# Side-chain swaps in a helical minibinder against a Micrococcales antitoxin

The starting design was a 94-residue minibinder that laid its first and third helices against a mostly helical stretch of an antitoxin from Micrococcales. All structures and binding outcomes described here were predicted by computation, and none was measured in an experiment.

Target sequence: MSAITATDARRNLFGLIQQVNEDHTPVEVVSKHGNAVIISKDDYDAITETAYLLRHTKGAQRLLAALERARRGEFETHELHEA

Starting binder sequence: SSPAQQSVRRIFRPIRRQARELEEILLAQVKEEKKADVRKAIAKLLEKIDGAQKDVEDFIDKNGDEGASDLIDDYVWELQDEFDKIVPEFWGNN

Here is the predicted structure of the unmutated complex.
Amino acid sequence: MSAITATDARRNLFGLIQQVNEDHTPVEVVSKHGNAVIISKDDYDAITETAYLLRHTKGAQRLLAALERARRGEFETHELHEA
Amino acid sequence: SSPAQQSVRRIFRPIRRQARELEEILLAQVKEEKKADVRKAIAKLLEKIDGAQKDVEDFIDKNGDEGASDLIDDYVWELQDEFDKIVPEFWGNN
């Protein structure tokens, strides 16, 4: 995760908002008063909604585990791009 | 109740998001001739998710909050089986 100073974030706020929404890559803002993270609203909502699902249902772990297997390429990776 | 209705939306939105992410993952991996089958399978999954959410919402509207959590858990369990069926269908287990 890239990091910038609070001064740089203030100077470039609109560009930073556009960047995190285009890249989906959070940006750390560092300062002597503490650090913060700028993240797109969509990415924040995805994180908090997944946490809510896990906290307020029984057994949703299986649903997330299945998708995590798909994301990691649990399928065999040799020859996946065979012609 | 407001908390139960809010909880329903907050539970089903990430489930729907997972189905769309699964589609993206599968479309990136399968051969062109299988992409239509992937889209069809995911569309059916999304219909099941939307139907489950509607049924829970209707249950709450008619009966209030009592029993809603158990109904949600039953649908979440059922939907997990549907996700599990899709993943092996297009990759096979290797």
């Amino acid at each position: 995760m890239s990091a910038i100073t609070a001064t740089d974030a203030r100077r470039n706020l609109f560009g930073l908002i556009q960047q995190v929404n285009e890249d989906h890559t959070p940006v750390e803002v560092v300062s002597k008063h503490g650090n913060a993270v700028i993240i797109s609203k969509d990415d924040y909502d995805a994180i908090t909604e997944t946490a809510y699902l896990l906290r307020h249902t029984k057994g949703a772990q299986r649903l997330l585990a299945a998708l995590e297997r798909a994301r990691r390429g649990e399928f065999e990776t040799h020859e996946l791009h065979e012609a | 109740s407001s908390p139960a209705q809010q909880s329903v939306r907050r539970i089903f939105r990430p489930i729907r998001r997972q189905a769309r992410e699964l589609e993206e993952i599968l479309l990136a991996q399968v051969k062109e001739e299988k992409k239509a089958d992937v889209r069809k399978a995911i569309a059916k999954l999304l219909e099941k998710i939307d139907g489950a959410q509607k049924d829970v919402e209707d249950f709450i509207d008619k009966n209030g909050d009592e029993g809603a959590s158990d109904l949600i858990d039953d649908y979440v369990w059922e939907l997990q089986d549907e996700f599990d069926k899709i993943v092996p269908e297009f990759w096979g287990n290797n």

The binder's helix 1 ran past the target's Tyr52 and Glu49, covered a nonpolar patch formed by Leu53, Leu63, Leu64 and Leu67, and reached Arg71. Helix 3 crossed the target's loop from Thr57 to Gly59 and presented acidic side chains to its Arg62 and Arg69. Each mutant was made from the running best, initially this design, and compared with it.

## 1. Serine 7 to isoleucine and valine 76 to tryptophan

The binder's Ser7, on helix 1, hydrogen-bonded to the target's Tyr52, while Val76, on helix 3, rested against the target's Thr57 and Ala60. With isoleucine and tryptophan in their places, computed binding went down sharply. No reliable pose emerged. Tryptophan may have crowded the target's loop, but neither swap was tried alone.

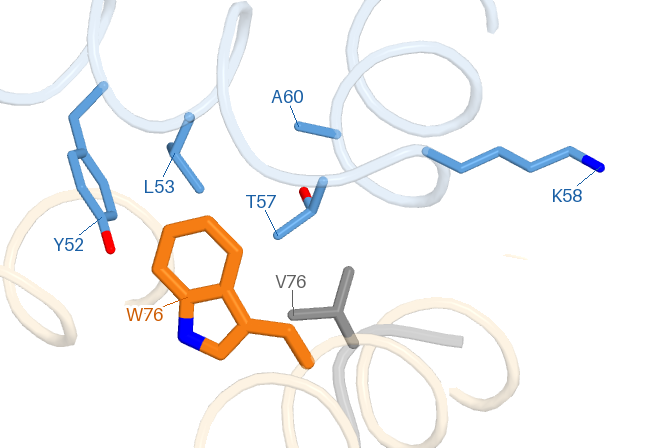
Valine 76 to tryptophan near the target's Thr57, Lys58 and Ala60, with the old side chain gray, the new one orange and target residues blue. Each close-up shows one of several predicted models, with close polar atoms joined by dashes; the discussion ignores those that don't recur across predictions.

## 2. Serine 7 to leucine

Leucine alone replaced Ser7, the hydrogen-bond partner of the target's Tyr52. The modelled interaction got weaker. Leu7 touched the tyrosine but could not hydrogen-bond to it, which suggested that nonpolar contact was a poor substitute here.

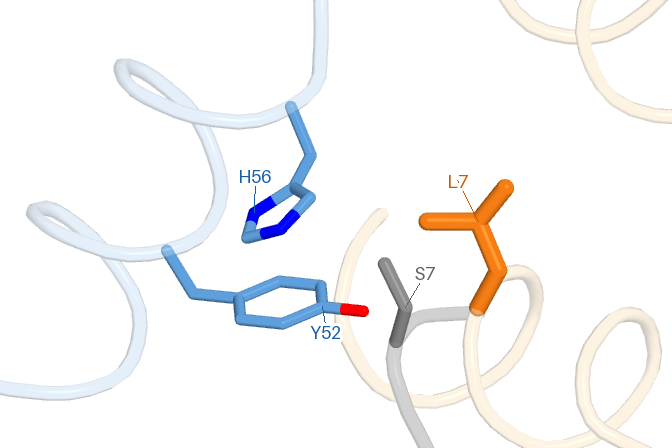
Serine 7 to leucine beside the target's Tyr52 and His56.

## 3. Isoleucine 11 to methionine and glutamate 21 to aspartate

Both swaps fell on helix 1, where Ile11 nestled against the target's Tyr52, His56 and Thr57, and Glu21 lay across its Leu67 to form a salt bridge with Arg71. The pair was predicted to be very harmful, and the binder could not be placed with confidence. Methionine is more flexible than isoleucine and aspartate has less reach than glutamate, so either could have contributed.

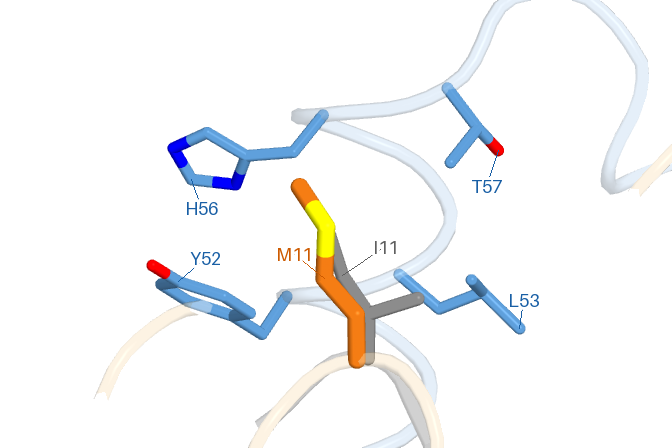
Isoleucine 11 to methionine among the target's Tyr52, Leu53, His56 and Thr57.

## 4. Arginine 13 to threonine

Arg13, on helix 1, leaned on the target's Glu49 and paired with its charge. The swap to threonine was predicted to be harmless, though it offered no gain and was not kept. Thr13 still touched Glu49, and the binder's Arg17 gained a salt bridge to the target's Asp42, perhaps offsetting the one lost.

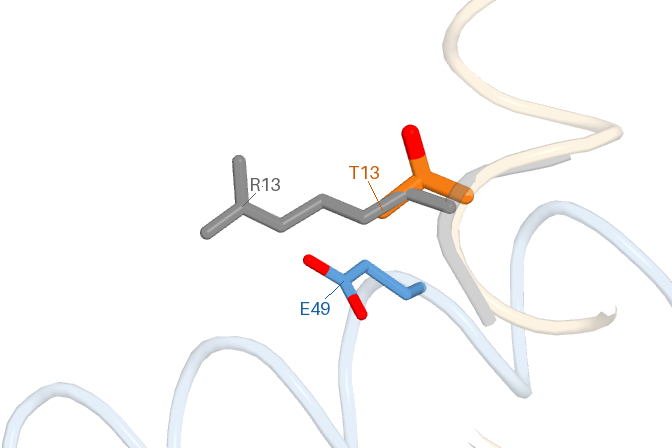
Arginine 13 to threonine next to the target's Glu49.

## 5. Glutamine 80 to tyrosine

From helix 3, Gln80 hydrogen-bonded to the target's backbone at Gly59, Arg62 and Leu63 and pressed against Ala60, Arg62 and Leu63. With tyrosine there, the modelled interface deteriorated. The pose was too uncertain to interpret, although a rigid ring plausibly fitted badly so close to the target's backbone.

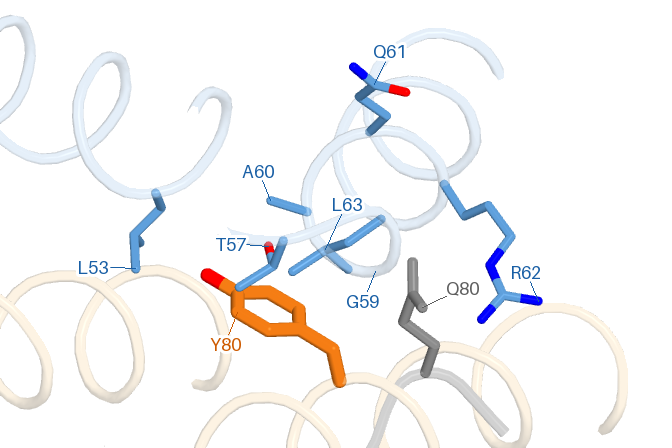
Glutamine 80 to tyrosine near the target's Gly59, Ala60, Arg62 and Leu63.

## 6. Arginine 17 to valine

Arg17, on helix 1, contacted the target's Ala46 and made a salt bridge with Glu49. Swapping it for valine sent computed binding far down and left no dependable pose. A short, uncharged side chain probably could not replace arginine's long reach toward this acidic part of the target.

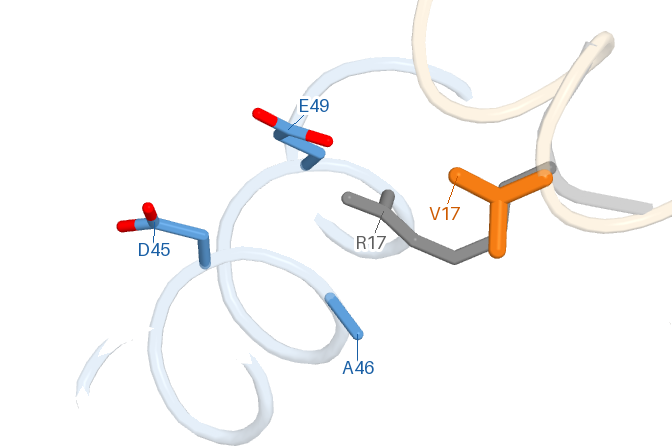
Arginine 17 to valine, overlaid on the earlier design's pose, with the target's Asp45, Ala46 and Glu49.

## 7. Arginine 17 to valine and aspartate 73 to tyrosine

This mutant combined the same valine with a swap of Asp73, a helix 3 residue that touched the target's Lys58 and hydrogen-bonded to its backbone. The modelled interaction again got much weaker, with no trustworthy placement. Since valine alone had caused a large drop, little could be learned about Tyr73 except that it provided no rescue.

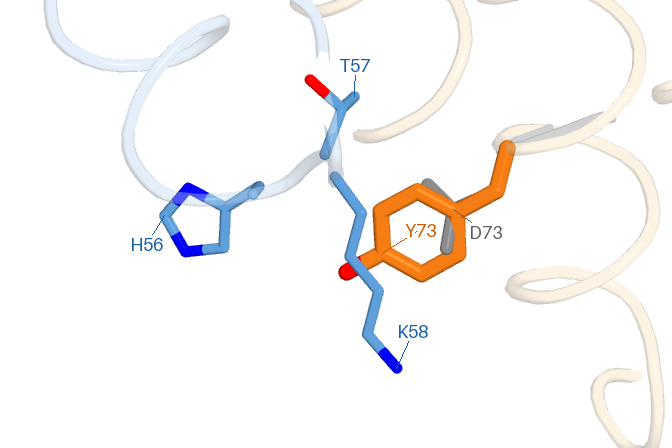
Aspartate 73 to tyrosine, overlaid on the earlier design's pose, with the target's His56, Thr57 and Lys58.

## 8. Tryptophan 91 to glutamine

Near the end of helix 3, Trp91 rested on the target's Ala70. Glutamine in its place was predicted to be helpful, and this mutant became the running best. Gln91 kept that contact, hydrogen-bonded to the Ala70 backbone and reached the target's Gly73. The binder's Gln80 also traded a backbone hydrogen bond from the target's Arg62 to Ala60. A slimmer, more flexible side chain seemed to suit this edge of the site.

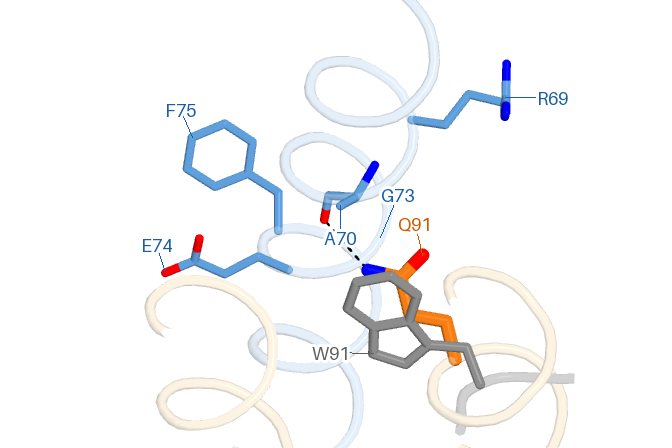
Tryptophan 91 to glutamine near the target's Ala70, Gly73 and Glu74.

## 9. Isoleucine 11 to histidine and aspartate 84 to tyrosine

In the running best, Ile11 lay against the target's Tyr52 and Thr57, and Asp84, on helix 3, formed salt bridges with its Arg62 and Arg69. The modelled interface deteriorated severely when both were swapped, and no clear pose remained. Putting a polar ring in a nonpolar position and removing a charge between arginines were both plausible causes.

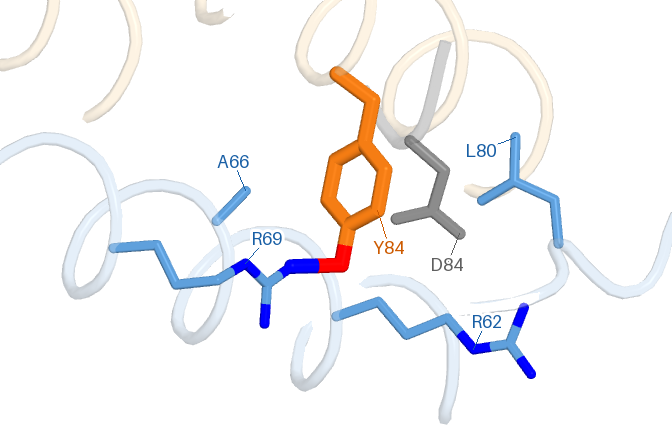
Aspartate 84 to tyrosine facing the target's Arg62, Ala66 and Arg69.

## 10. Arginine 13 to glutamate and glutamine 18 to serine

At this stage Arg13 touched the target's Glu49, and Gln18, further along helix 1, touched its Leu67. Together, glutamate and serine were predicted to be strongly harmful. Without a credible pose, the reasons stayed conjectural: Glu13 may have repelled Glu49, and Ser18 may have been too small to cover the leucine.

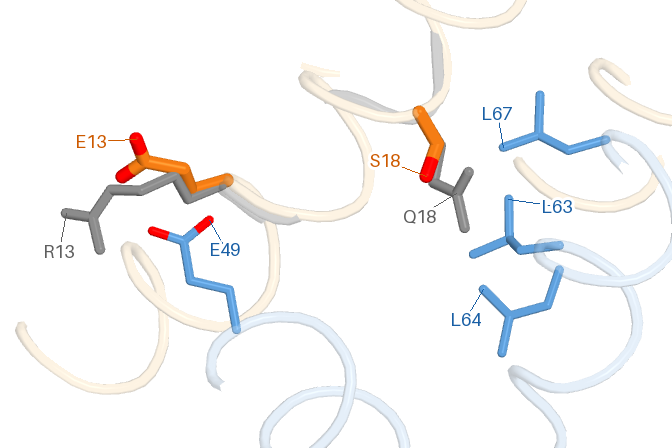
Arginine 13 to glutamate and glutamine 18 to serine, overlaid on the earlier design's pose, with the target's Glu49, Leu63, Leu64 and Leu67.

## 11. Glutamine 80 to alanine

Gln80 now hydrogen-bonded to the target's backbone at Gly59 and Ala60 and contacted Ala60, Arg62 and Leu63. When it was trimmed to alanine, computed binding went up, and the swap was carried forward. Ala80 still touched Arg62 and Leu63, while the binder's Trp77 gained contact with Gly59 and Arg62 and hydrogen-bonded to that arginine through its own backbone. The small side chain probably let helix 3 settle more snugly, outweighing the lost hydrogen bonds.

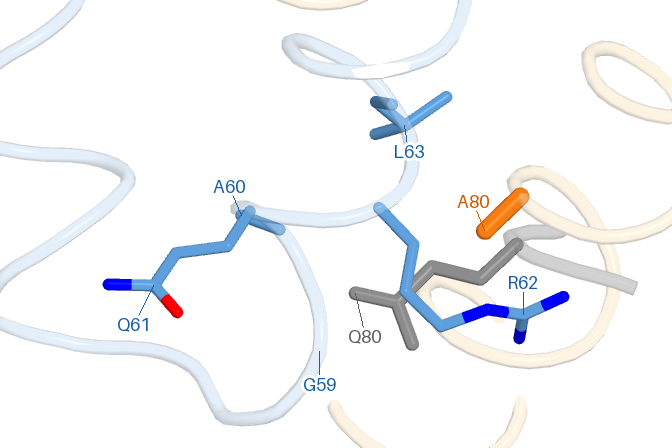
Glutamine 80 to alanine beside the target's Gly59, Ala60, Arg62 and Leu63.

## 12. Arginine 17 to glutamate

This swap reversed the charge of Arg17, which still touched the target's Ala46 and paired with Glu49. The modelled interaction got weaker. Glu17 made no lasting contact with the target, and the binder's distant Gln91 lost touch with Gly73. As with valine, the likely cost was the loss of a long, positive side chain facing an acidic surface.

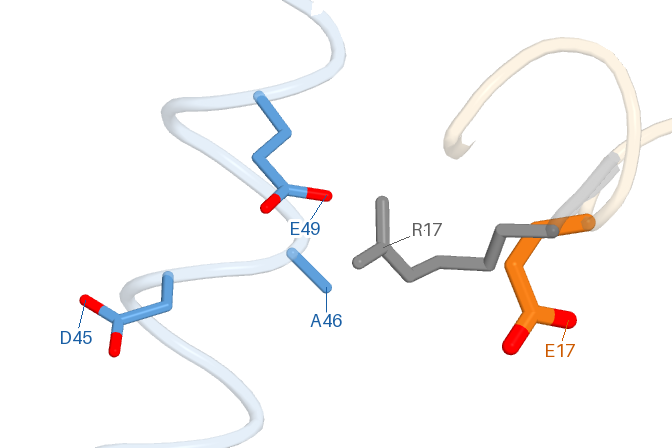
Arginine 17 to glutamate near the target's Asp45, Ala46 and Glu49.

## 13. Alanine 80 to tyrosine

Tyrosine replaced Ala80, which sat against the target's Arg62 and Leu63. Computed binding went down steeply. Tyr80 touched the target's Gly59, Ala60 and Leu63, and the binder's Gln18 reached Leu63, but neighbors on helix 3 suffered. Val76 parted from Ala60, Phe83 parted from Leu67, and the Trp77 backbone lost its hydrogen bond to Arg62. The ring appeared to wedge the helix away, consistent with both earlier swaps here.

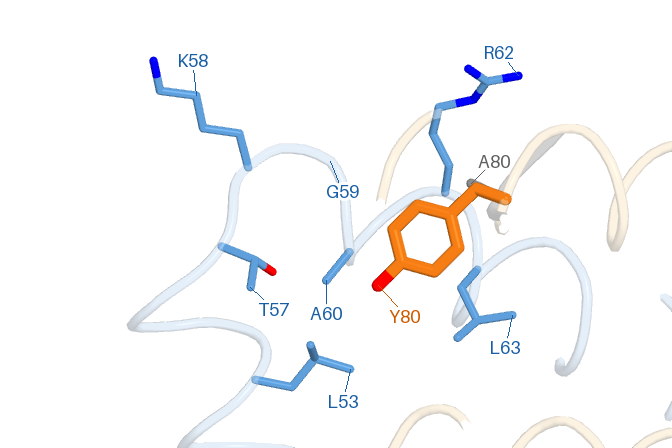
Alanine 80 to tyrosine among the target's Gly59, Ala60, Arg62 and Leu63.

## 14. Phenylalanine 83 to methionine and glutamine 91 to methionine

On helix 3, Phe83 covered the target's Leu63 and Leu67, while Gln91 touched its Ala70 and Gly73 and hydrogen-bonded to the Ala70 backbone. Methionine at both positions left computed binding essentially unchanged, and the running best stood. Met83 contacted Leu63 and Ala66, and Met91 kept glutamine's neighbors without the hydrogen bond. That bond may therefore have mattered little, unless the swaps had opposing effects.

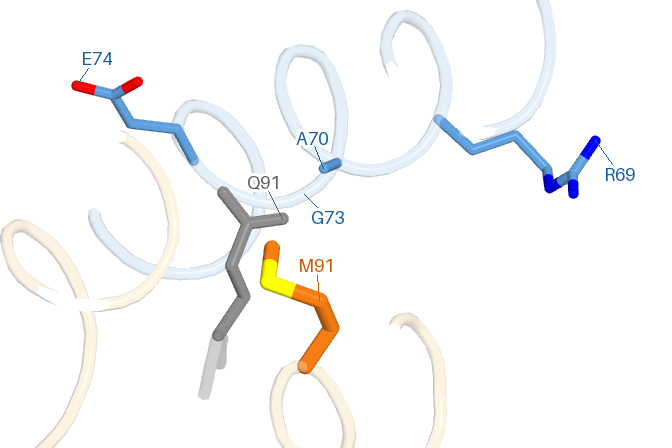
Glutamine 91 to methionine beside the target's Ala70 and Gly73.

## 15. Arginine 10 to methionine and glutamate 21 to aspartate

Arg10, on helix 1, lay along the target's Tyr52, and Glu21 reached over its Leu67 to Arg71. This pair of swaps was predicted to be harmful. Met10 and Asp21 still touched Tyr52 and Leu67, respectively, but the salt bridge to Arg71 vanished, as did contact between the binder's Val76 and the target's Ala60. The shorter acid was a likely cause, although no mutant isolated it.

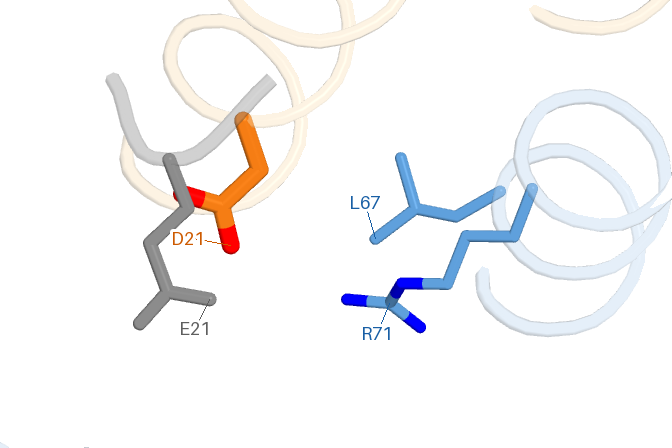
Glutamate 21 to aspartate with the target's Leu67 and Arg71.

## 16. Serine 7 to histidine and proline 88 to aspartate

Ser7 hydrogen-bonded to the target's Tyr52, whereas Pro88, on helix 3, had no persistent partner on the target. With histidine and aspartate, the modelled interface improved, and both entered the running best. Unlike leucine, His7 preserved the hydrogen bond while resting against Tyr52 and His56. Asp88 formed a salt bridge with the target's Arg69, which the binder's Val87 now also touched, and Ile11 reached the target's Leu53. Removing proline may also have steadied the helix, but the contributions could not be separated.

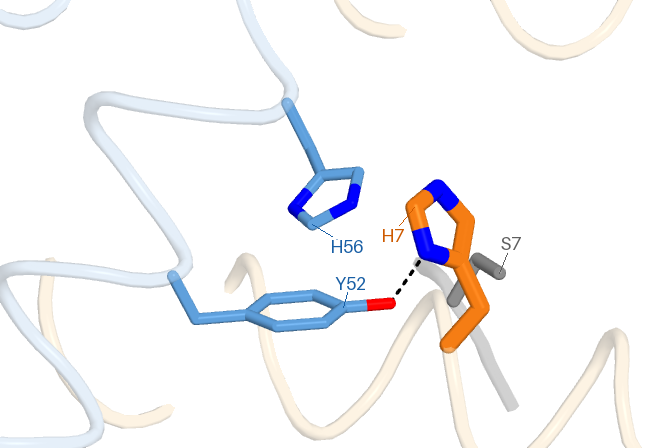
Serine 7 to histidine beside the target's Tyr52 and His56.

## 17. Glutamine 18 to isoleucine and tryptophan 77 to asparagine

Gln18 lay on the target's Leu64 and Leu67. Trp77, on helix 3, touched the target's Gly59 and Arg62, with its own backbone hydrogen-bonded to the arginine. After both swaps the modelled interaction got stronger, and both were kept.

Ile18 contacted Leu63 as well as Leu64 and Leu67, although the binder's Phe83 lost touch with Leu67. Asn77 retained the backbone bond and added hydrogen bonds to Arg62 and the target's Lys58 backbone. Each residue seemed to match its surroundings, nonpolar on the leucines and polar at the loop, but the gain belonged to the pair.

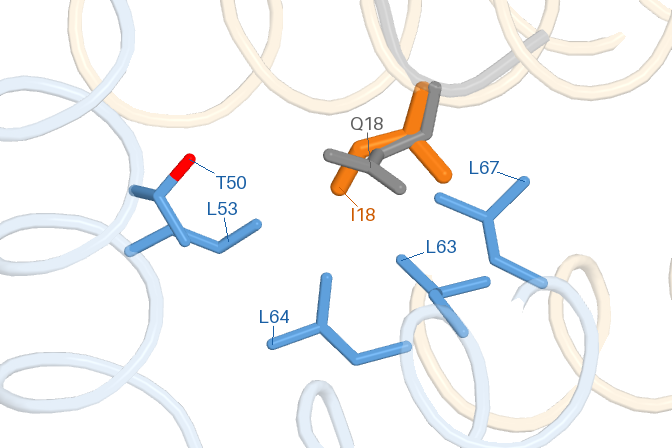
Glutamine 18 to isoleucine facing the target's Leu63, Leu64 and Leu67.

## The final design and what the target favored

Mutant 17 was the best overall, with computed binding far above that of the start. It carried His7, Ile18, Asn77, Ala80, Asp88 and Gln91. Its interface was predicted with confidence, although Gln91 no longer made a steady contact.

Final binder sequence: SSPAQQHVRRIFRPIRRIARELEEILLAQVKEEKKADVRKAIAKLLEKIDGAQKDVEDFIDKNGDEGASDLIDDYVNELADEFDKIVDEFQGNN

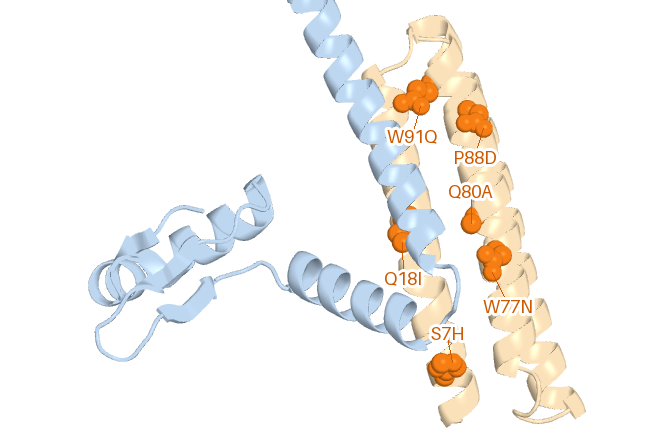
The final complex, with the target pale blue, the binder pale orange and the side chains that differ from the start as orange spheres.

The predictions favored a nonpolar center, with the binder's Ile11, Pro14, Ile15, Ile18, Leu22, Ile25 and Phe83 covering the target's leucines. Around it, helix 1 did best with a hydrogen-bonding residue at position 7 for the target's Tyr52, arginine at 17, and probably the full length of glutamate at 21 for the target's Arg71. In the final model Arg17 hydrogen-bonded to the target's Thr50 and Ala46 backbone instead of pairing with Glu49, so its reach and hydrogen bonding may have counted alongside its charge.

On helix 3, the predictions favored a small residue at 80, polar residues at 73 and 77 beside the target's loop, and acids at 81, 84 and 88 facing its Arg62 and Arg69. Binder position 91 did better with glutamine than tryptophan. Methionines at 83 and 91 together were tolerated, as was threonine at 13 on helix 1.

The clearest things to avoid, for predicted binding, were tyrosine at 80, valine or glutamate at 17, and leucine at 7. Replacing Ile11 or Asp84, enlarging Val76, shortening Glu21, and combining Glu13 with Ser18 also looked unfavorable, although that evidence came only from paired swaps.